# An antibody against the edge of a sulfur carrier

How do you grip a surface where oily side chains, a charged carboxylate and exposed backbone all sit side by side? Burying the oily parts pays, but every polar group that loses its water needs a new partner. That is our problem on the bacterial molybdopterin synthase sulfur carrier subunit, and our binder is an antibody Fv. Every structure and binding effect here is a model prediction, and none is an experimental finding.

The target: MRSRNMMVITAKFFATFREVVGTNNLEMHVDRRAVVSNIIDVLEQQYPAFEGRLRKLALVAVNETYVQRQQKLQPKDVVAFFPPVSGG

The starting antibody: VH: QVQLVESGPALVKPTQTLTLTCSFSGFSADTPGVALSWIRQPPGKALEWLALIDYRGIKGYSSSLKTRLTISKDTSKSQVVLTMTNMDPVDTATYYCARIVELEEGSGDSVDLWGRGTLVTVSS VL: QPVLTQPPSASGTPGQRVTISCSGSSSNFEDLYISWYQQVPGTAPKLLIYGNNKRLSGVPDRFSGSKSATSASLAISGLQSEDEADYYCAALDTEYGPTFVFGGGTKLTVL

A model of the two together, with the target as the first chain:
Amino acid sequence: MRSRNMMVITAKFFATFREVVGTNNLEMHVDRRAVVSNIIDVLEQQYPAFEGRLRKLALVAVNETYVQRQQKLQPKDVVAFFPPVSGG
Amino acid sequence: QVQLVESGPALVKPTQTLTLTCSFSGFSADTPGVALSWIRQPPGKALEWLALIDYRGIKGYSSSLKTRLTISKDTSKSQVVLTMTNMDPVDTATYYCARIVELEEGSGDSVDLWGRGTLVTVSS
Amino acid sequence: QPVLTQPPSASGTPGQRVTISCSGSSSNFEDLYISWYQQVPGTAPKLLIYGNNKRLSGVPDRFSGSKSATSASLAISGLQSEDEADYYCAALDTEYGPTFVFGGGTKLTVL
């Protein structure tokens, strides 16, 4: 039985990050208290081909606004990951 | 012919909402790598970044002012609008429209174009 | 909260070399790209240096930028009276969320 401490968010991936994941969008079941950095940690573990680049380089938007990695997430949030333009 | 021009009220009363419009020309706000931004400077004080909106329409805000700021763009009108709620006398400043770009691949982002600025005074 | 710290003032005499420092409080300072701006009183700022050490077209070569892991510097050689202005360093910092940050500014006086 799924815990009531879980929520669903949508991760979106752009450019080279999309190539690592193999899809534009990914539904994630995460702790209701999760922040952006928790999502990054899960994704780096699940997709080793990031090689730390998601953690180090990603620009992160929640619902089309750039956020800090401490941003608390809400159910049904859309979390988008962009690599830096400079190829970071 | 590349320029940015700020417009809005010169005087605002405390608690009112400020709306500033930046009219720009000579480039598109949808060009990859381009962001439009608002920066302010209280008289005799330092520059303070407020907000940006990038070519994708993704918005960024100063963390200390985030709850008071809204930025939007209308590419067809070549305009960017900043709204700032609950104005206070400490918000008296010159407000600049600015363009942020990466001038050379791998060189990071910088402000390559500034408007002339518009002074907004907040007083009863 | 990323902070860029500059000395509040600097001075020199015509013909001298002066430097203005910019130091960062965040652990990611080494990865930042520093840009430098000149603001003549009563005017908007203008870009001088981008990408730590690259001069914008039209900026005299007596202006130069440099950067280390913990600090950045703007150097002005052959100081001239028209160089009297406020100087700001700035960067886009992504560690604490994407924020554009200005230093506190340095007032340069030419004696």
């Amino acid at each position: 039985m799924r815990s009531r401490n879980m929520m669903v968010i949508t991760a979106k991936f752009f450019a080279t990050f999309r190539e690592v994941v193999g899809t534009n969008n990914l539904e994630m079941h995460v702790d209701r208290r999760a922040v952006v950095s928790n999502i990054i940690d899960v994704l780096e573990q699940q997709y080793p081909a990031f090689e730390g680049r998601l953690r180090k380089l990603a620009l992160v938007a929640v619902n089309e606004t750039y956020v800090q990695r401490q941003q608390k997430l809400q159910p049904k949030d859309v979390v988008a990951f962009f690599p830096p333009v400079s190829g970071g | 012919q590349v320029q940015l021009v700020e417009s809005g009220p010169a005087l605002v009363k405390p608690t009112q909402t400020l709306t500033l419009t930046c009219s720009f020309s000579g480039f598109s706000a949808d060009t990859p790598g381009v962001a439009l931004s608002w920066i302010r400077q209280p008289p005799g004080k330092a520059l303070e970044w407020l907000a940006l909106i990038d070519y994708r329409g993704i918005k960024g805000y100063s963390s200390s002012l985030k709850t008071r700021l809204t930025i939007s763009k209308d590419t067809s009108k070549s305009q960017v609008v900043l709204t700032m709620t609950n104005m206070d006398p400490v918000d008296t400043a010159t407000y600049y429209c600015a363009r942020i770009v990466e001038l050379e691949e791998g060189s990071g982002d910088s402000v390559d174009l500034w408007g002339r600025g518009t002074l907004v005074t907040v007083s009863s | 909260q990323p902070v860029l710290t500059q000395p509040p003032s600097a001075s020199g005499t015509p013909g001298q070399r002066v430097t203005i420092s910019c130091s960062g409080s965040s652990s990611n300072f080494e990865d930042l790209y520093i840009s430098w701006y000149q603001q003549v009183p009563g005017t908007a700022p203008k870009l001088l240096i981008y990408g730590n050490n690259k001069r914008l077209s039209g900026v005299p070569d007596r202006f130069s930028g440099s950067k280390s892991a913990t600090s950045a510097s703007l150097a002005i050689s052959g100081l001239q009276s028209e160089d009297e202005a406020d100087y700001y360093c700035a960067a886009l910092d992504t560690e604490y969320g994407p924020t554009f940050v200005f230093g506190g500014g340095t007032k340069l006086t030419v004696l």

H: and L: mark heavy- and light-chain residues, numbered sequentially along each chain; residues without a prefix are the target's. Each mutant is compared with the parent, the best design so far.

Picture a target loop running from E64 to Q68, with L59, A61 and F82 on nearby strands and a tail from V85 to G88. At the start, CDR-H2 lies along the loop, with H:D54 and H:R56 hydrogen-bonding to Y66. CDR-L3 meets L59, Y66 and Q68, and CDR-H3 reaches the tail.

## The tail and CDR-L3

We begin with H:E102V and H:D109Y, and predicted binding rises. In CDR-H3, the glutamate at H:102 rests on S86, whereas the valine rests on G87. The aspartate at H:109 has no stable contact, and the tyrosine just brushes V85. Shedding negative charge beside an uncharged stretch may help, though we cannot divide the credit. This mutant becomes the parent.

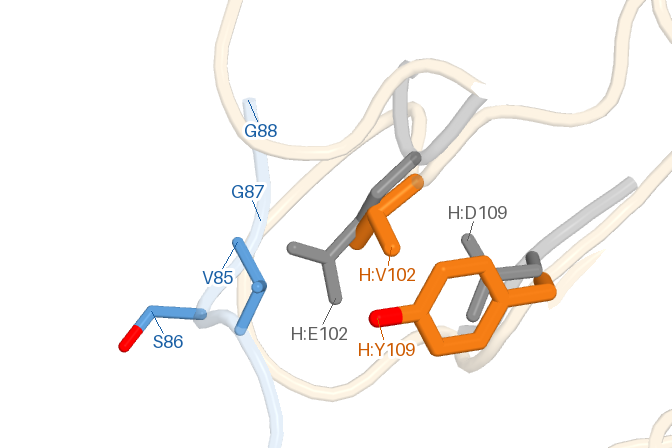
H:E102V and H:D109Y beside V85 to G88, with old side chains gray, new ones orange and target residues blue. Only one of the repeated predictions is pictured each time, with dashes for its possible hydrogen bonds; the description keeps to bonds found in a majority of the models.

Next, H:Y109D with L:G97K appears, in the model, to impair binding. Restoring the aspartate removes the light touch on V85. In CDR-L3, lysine lies against V67 and Q68, which glycine only grazes, but H:V102 leaves G87 and L:Y96 loses its backbone hydrogen bond to Q68. Either mutation could be responsible, and we keep neither.

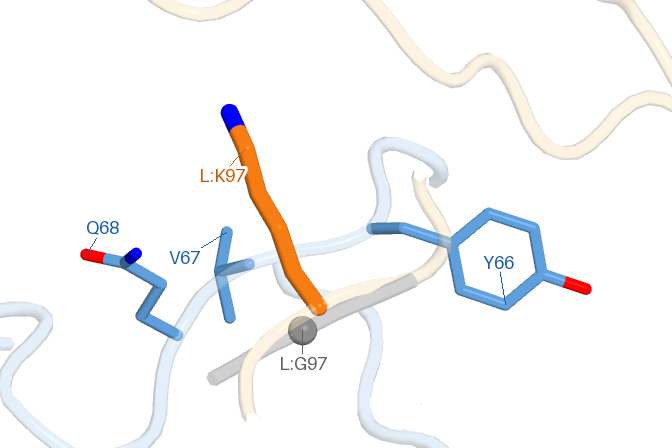
L:G97K beside Y66, V67 and Q68.

## CDR-H2 and the loops around it

According to the structural model, H:R56A with H:I58R decreases binding sharply. In the parent, H:R56 leans on F82, while H:I58 nestles against E64, T65, Y66 and F82. The mutant cannot be placed reliably on the target. Plausibly, alanine is too short to cover F82, and arginine brings charge into a spot suited to hydrocarbon.

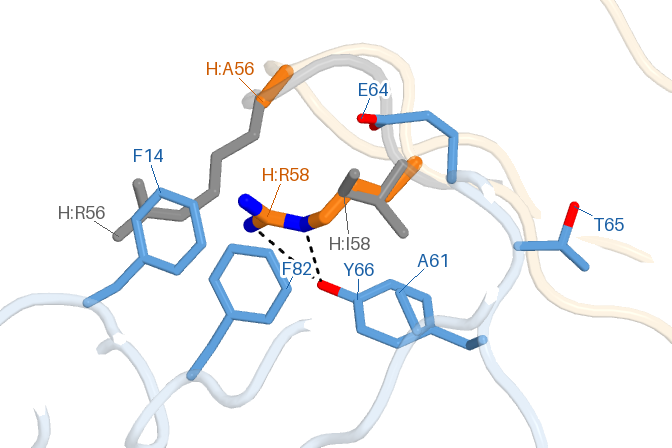
H:R56A and H:I58R with F14, A61, E64 to Y66 and F82.

With H:E105Q and H:Y109V in place, the modelled target is engaged about as well as by the parent. Glutamine at H:105 skims V85 to G87, where glutamate skims only G87. Valine at H:109 loses touch with the target, and H:V102 shifts from G87 to V85. These light tail contacts seem interchangeable, and the parent stays.

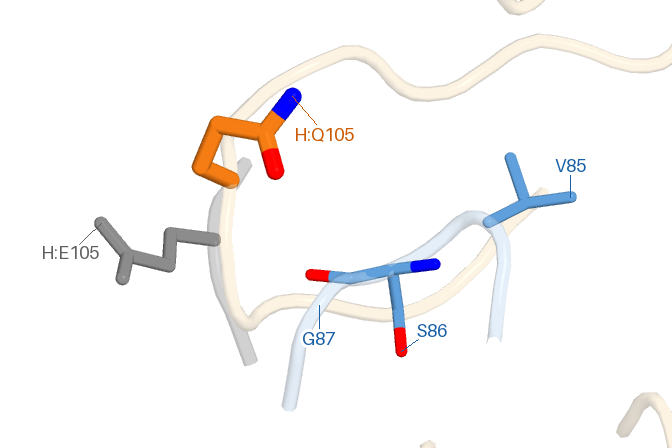
H:E105Q near V85, S86 and G87.

From what the model says, H:G33I with H:G57P likely diminishes binding. Old and new residues alike only graze the target, H:33 in CDR-H1 at V85 and H:57 in CDR-H2 at E64. H:V102 and H:Y109 even settle against V85, so the contacts do not explain the loss. Perhaps a loop needs the backbone freedom of glycine.

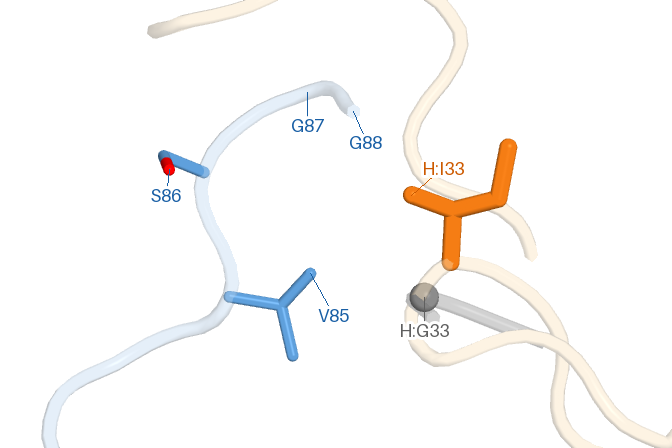
H:G33I near V85 to G88.

Given H:R56I and H:K59Q, predicted binding drops steeply, and no dependable pose emerges. The parent has H:R56 on F82, and its H:K59 backbone hydrogen-bonds to the backbone of E64 and Y66. Glutamine could in principle make those same bonds, so I suspect that side-chain reach or positive charge matters at one or both positions.

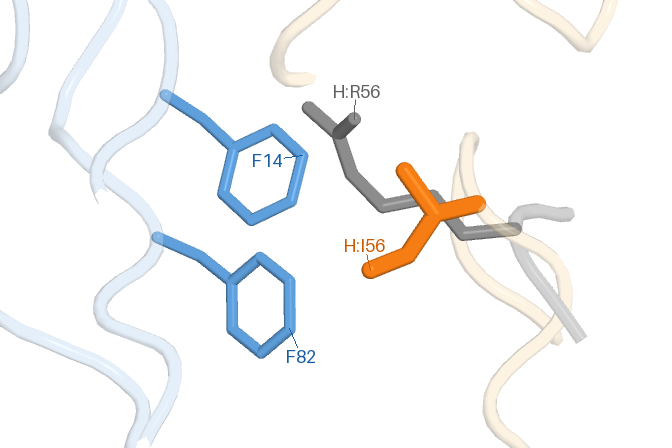
H:R56I near F14 and F82.

H:K59Y with L:E95D appears to impair modelled binding severely. The parent's H:K59 pairs with the loop backbone and its L:E95 just reaches R69, but the mutant's placement is too uncertain to read contacts. Shortening a peripheral acid looks milder than swapping lysine for a ring near E64, although neither is tested alone.

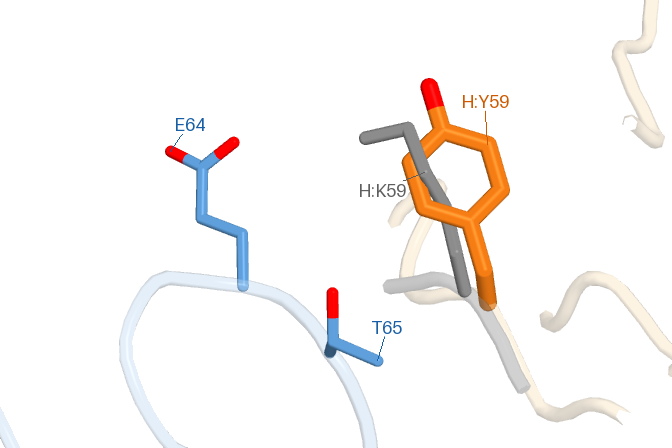
H:K59Y beside E64 and T65.

## H:102 and L:97

According to the structural model, H:V102R with L:G97V increases binding. Arginine gives up the valine's contact with G87 and only brushes V85 and S86. At L:97, glycine's faint touch on V67 and Q68 becomes close packing against Y66, V67 and Q68, as though a compact hydrophobic group fills a gap.

Elsewhere, H:K59 gains a salt bridge to E64, while L:T94 leaves L59 and L:Y96 loses its bond to Q68. The interface readjusts, so neither mutation gets sole credit. Both go forward in our new parent.

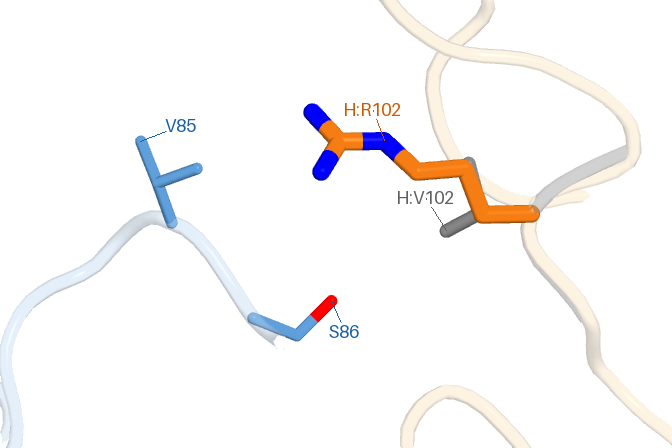
H:V102R near V85 and S86, with the old binder laid onto the new pose.

## The F82 patch and the outskirts

With H:R56T and H:I58F in place, the target is predicted to be engaged far worse than by the parent. Threonine makes no lasting contact where arginine covers F82. Phenylalanine keeps the isoleucine's contacts with A61, E64 and Y66 and reaches F14 and A80, but loses T65 and F82. Neither position now covers F82, which may be the cost.

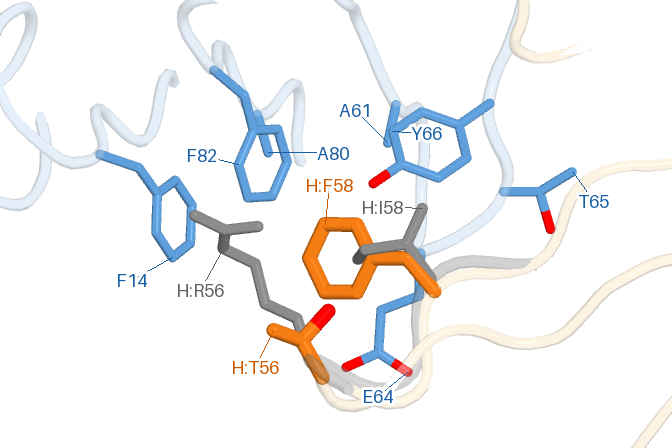
H:R56T and H:I58F with F14, A61, E64 to Y66, A80 and F82.

From what the model says, H:P32S with L:T99V likely has little effect on binding. Neither position, in CDR-H1 or CDR-L3, holds onto the target before or after. H:R56 recovers a hydrogen bond to Y66 without evident benefit, and we stay with the parent.

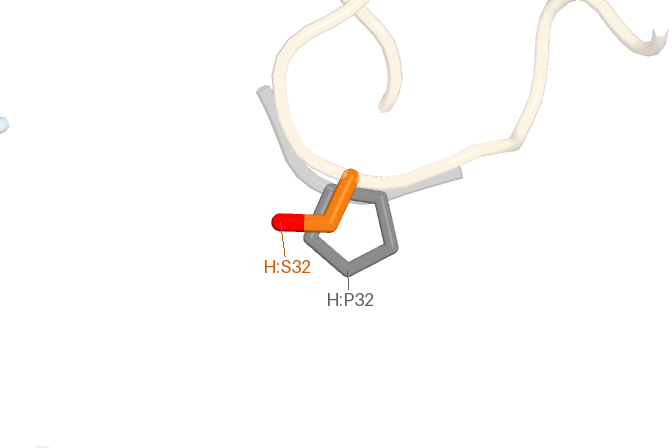
H:P32S, with no target residue close enough to draw.

## CDR-H2 along E64 to Y66

Given H:I58F and H:K59W, predicted binding falls a long way, and the model finds no convincing pose. These rings replace the isoleucine that fits between A61, Y66 and F82 and the lysine that pairs with E64. Crowding is a reasonable guess, and tryptophan cannot form the salt bridge.

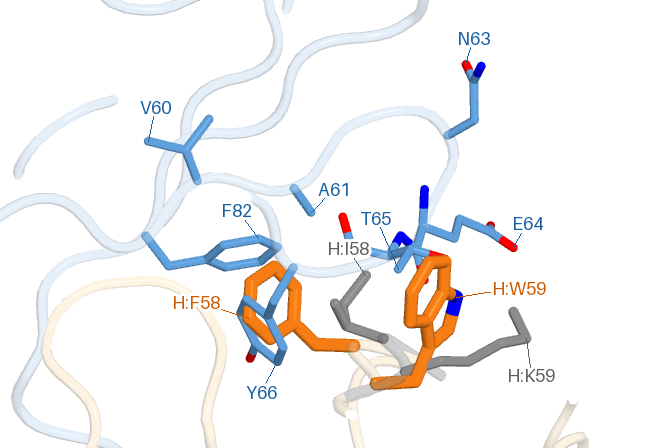
H:I58F and H:K59W laid onto the parent's pose, with V60, A61, N63 to Y66 and F82.

H:R56F with H:I58K also appears to impair binding greatly in the model, with the pose again unresolved. You might expect phenylalanine to take over arginine's contact with F82. If it can, that is not enough here, where lysine brings a charge to the isoleucine's largely nonpolar seat.

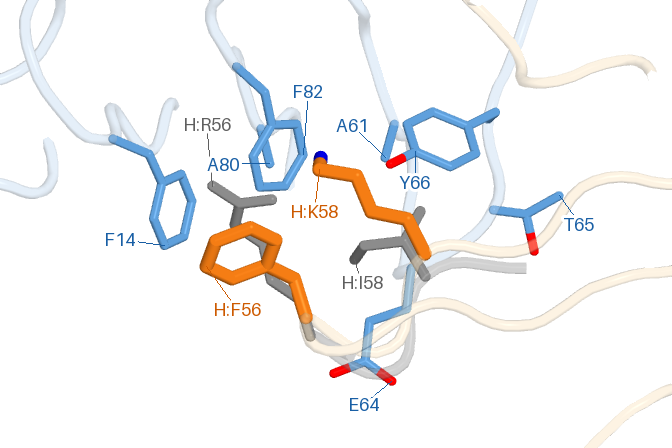
H:R56F and H:I58K laid onto the parent's pose, with F14, A61, E64 to Y66, A80 and F82.

According to the structural model, H:I58V with H:K59V decreases binding drastically, leaving no trustworthy pose. Valine is just one carbon short of the isoleucine that touches A61, Y66 and F82, and at H:59 it removes the charge facing E64. Excess bulk is therefore an unlikely explanation for this pair.

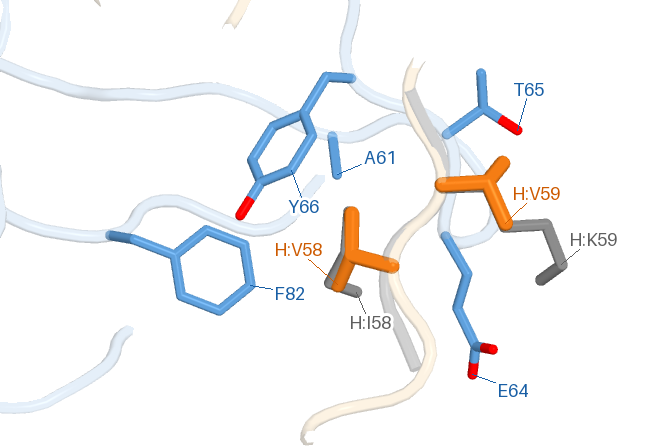
H:I58V and H:K59V with A61, E64 to Y66 and F82.

## Both sides of Y66

With H:K59V and L:V97H in place, the target is engaged far worse than by the parent, the model predicts. This time we can inspect the contacts. Valine at H:59 keeps the backbone bonds to E64 and Y66 and rests on T65, but the salt bridge is gone. Histidine at L:97 meets Y66, V67 and Q68, just as valine does. That points toward the lost lysine, though histidine may also fit less well.

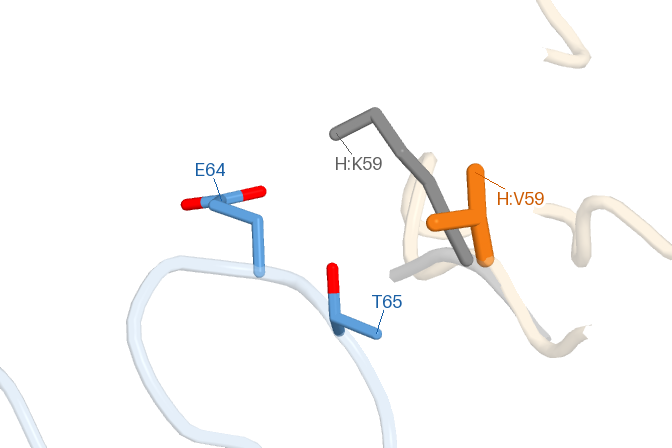
H:K59V beside E64 and T65.

From what the model says, H:K59L with L:P98Y likely diminishes binding a great deal, and the complex has no reliable arrangement. Leucine cannot pair with the charge of E64. In the parent, L:P98 sits against the target's L59 and Y66, so tyrosine may both crowd that spot and loosen CDR-L3.

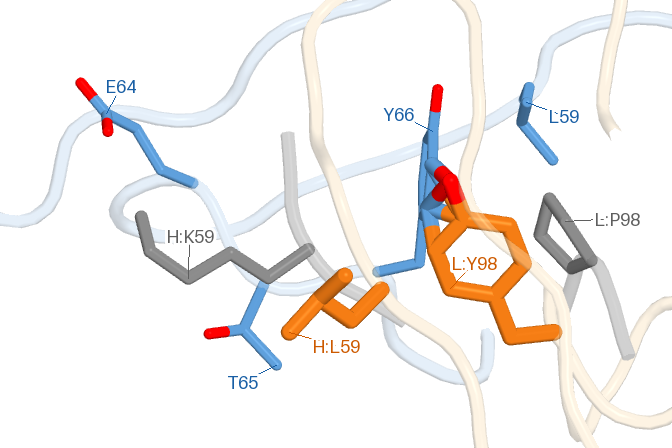
H:K59L and L:P98Y with target residues L59 and E64 to Y66.

## CDR-H2 and CDR-H3 together

Given H:Y61F and H:R102Y, predicted binding drops. H:61 stays against T65 without its hydroxyl. Tyrosine at H:102 trades arginine's slight touch on V85 and S86 for a hydrogen bond to the G87 backbone and packing on G88, while H:R56 bonds to Y66. These gains leave the decline unexplained, though pinning down a glycine-rich tail could cost entropy.

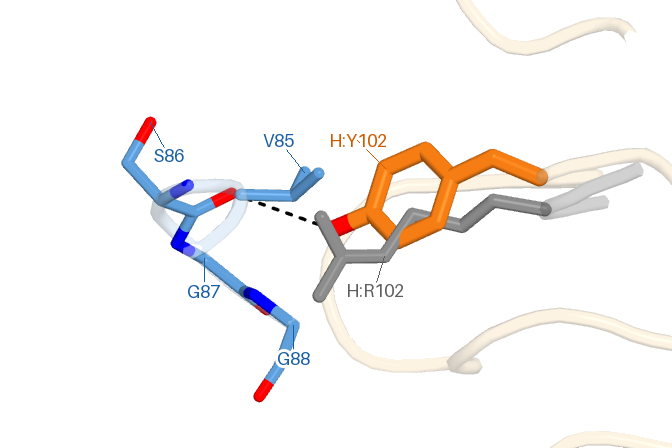
H:R102Y beside V85 to G88.

H:I58L with H:Y109M appears to impair predicted binding heavily. Leucine retains A61, E64, Y66 and F82 but loses the isoleucine's contact with T65. Methionine at H:109 gives up the tyrosine's faint touch on S86. Since an earlier mutant tolerates valine at H:109, I suspect the shifted branch point at H:58, without being able to isolate it.

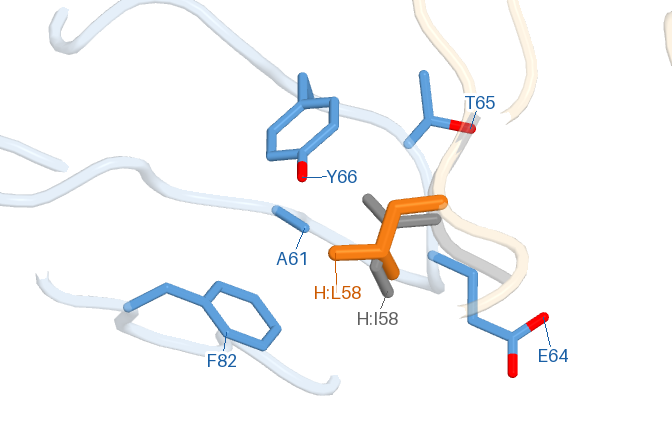
H:I58L with A61, E64 to Y66 and F82.

## What this surface asks for

The best design overall carries H:E102R, H:D109Y and L:G97V relative to the start. It is predicted to bind far better than the starting antibody, with a moderately confident interface.

Its sequence: VH: QVQLVESGPALVKPTQTLTLTCSFSGFSADTPGVALSWIRQPPGKALEWLALIDYRGIKGYSSSLKTRLTISKDTSKSQVVLTMTNMDPVDTATYYCARIVRLEEGSGYSVDLWGRGTLVTVSS VL: QPVLTQPPSASGTPGQRVTISCSGSSSNFEDLYISWYQQVPGTAPKLLIYGNNKRLSGVPDRFSGSKSATSASLAISGLQSEDEADYYCAALDTEYVPTFVFGGGTKLTVL

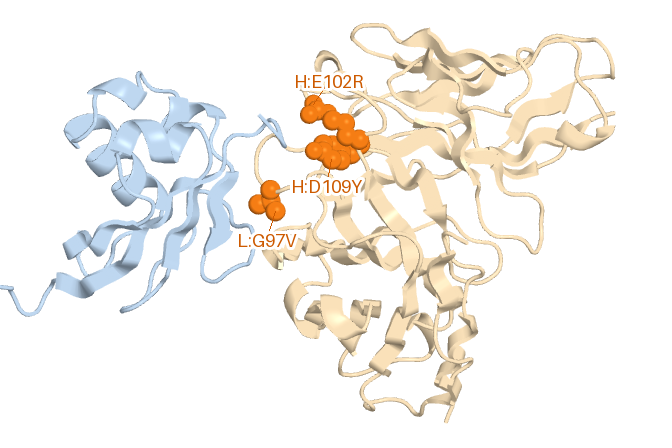
The whole final complex, with the target pale blue, the binder pale orange and side chains that differ from the start as orange spheres.

So what do the predictions favor? They favor a binder that surrounds Y66, with CDR-H2 carrying most of the interface. Keep aspartate at H:54 to hydrogen-bond with Y66, long-reaching arginine at H:56 over F82, and isoleucine at H:58 against A61, F82 and the loop. Keep lysine at H:59 for backbone pairing and the salt bridge to E64, and an aromatic ring at H:61, preferably tyrosine, on T65.

From the light chain, the predictions favor compact nonpolar residues: valine at L:97 against Y66 to Q68, and proline at L:98 against the target's L59 and Y66. Near the tail, the better designs lack acids at H:102 and H:109, but extra contacts there bring no dependable gain.

Above all, avoid replacing H:R56, H:I58 or H:K59. Every mutant that does so has far weaker predicted binding, even with a conservative substitution. Because all the mutations come in pairs, that warning is firmer for the segment as a whole than for any single side chain.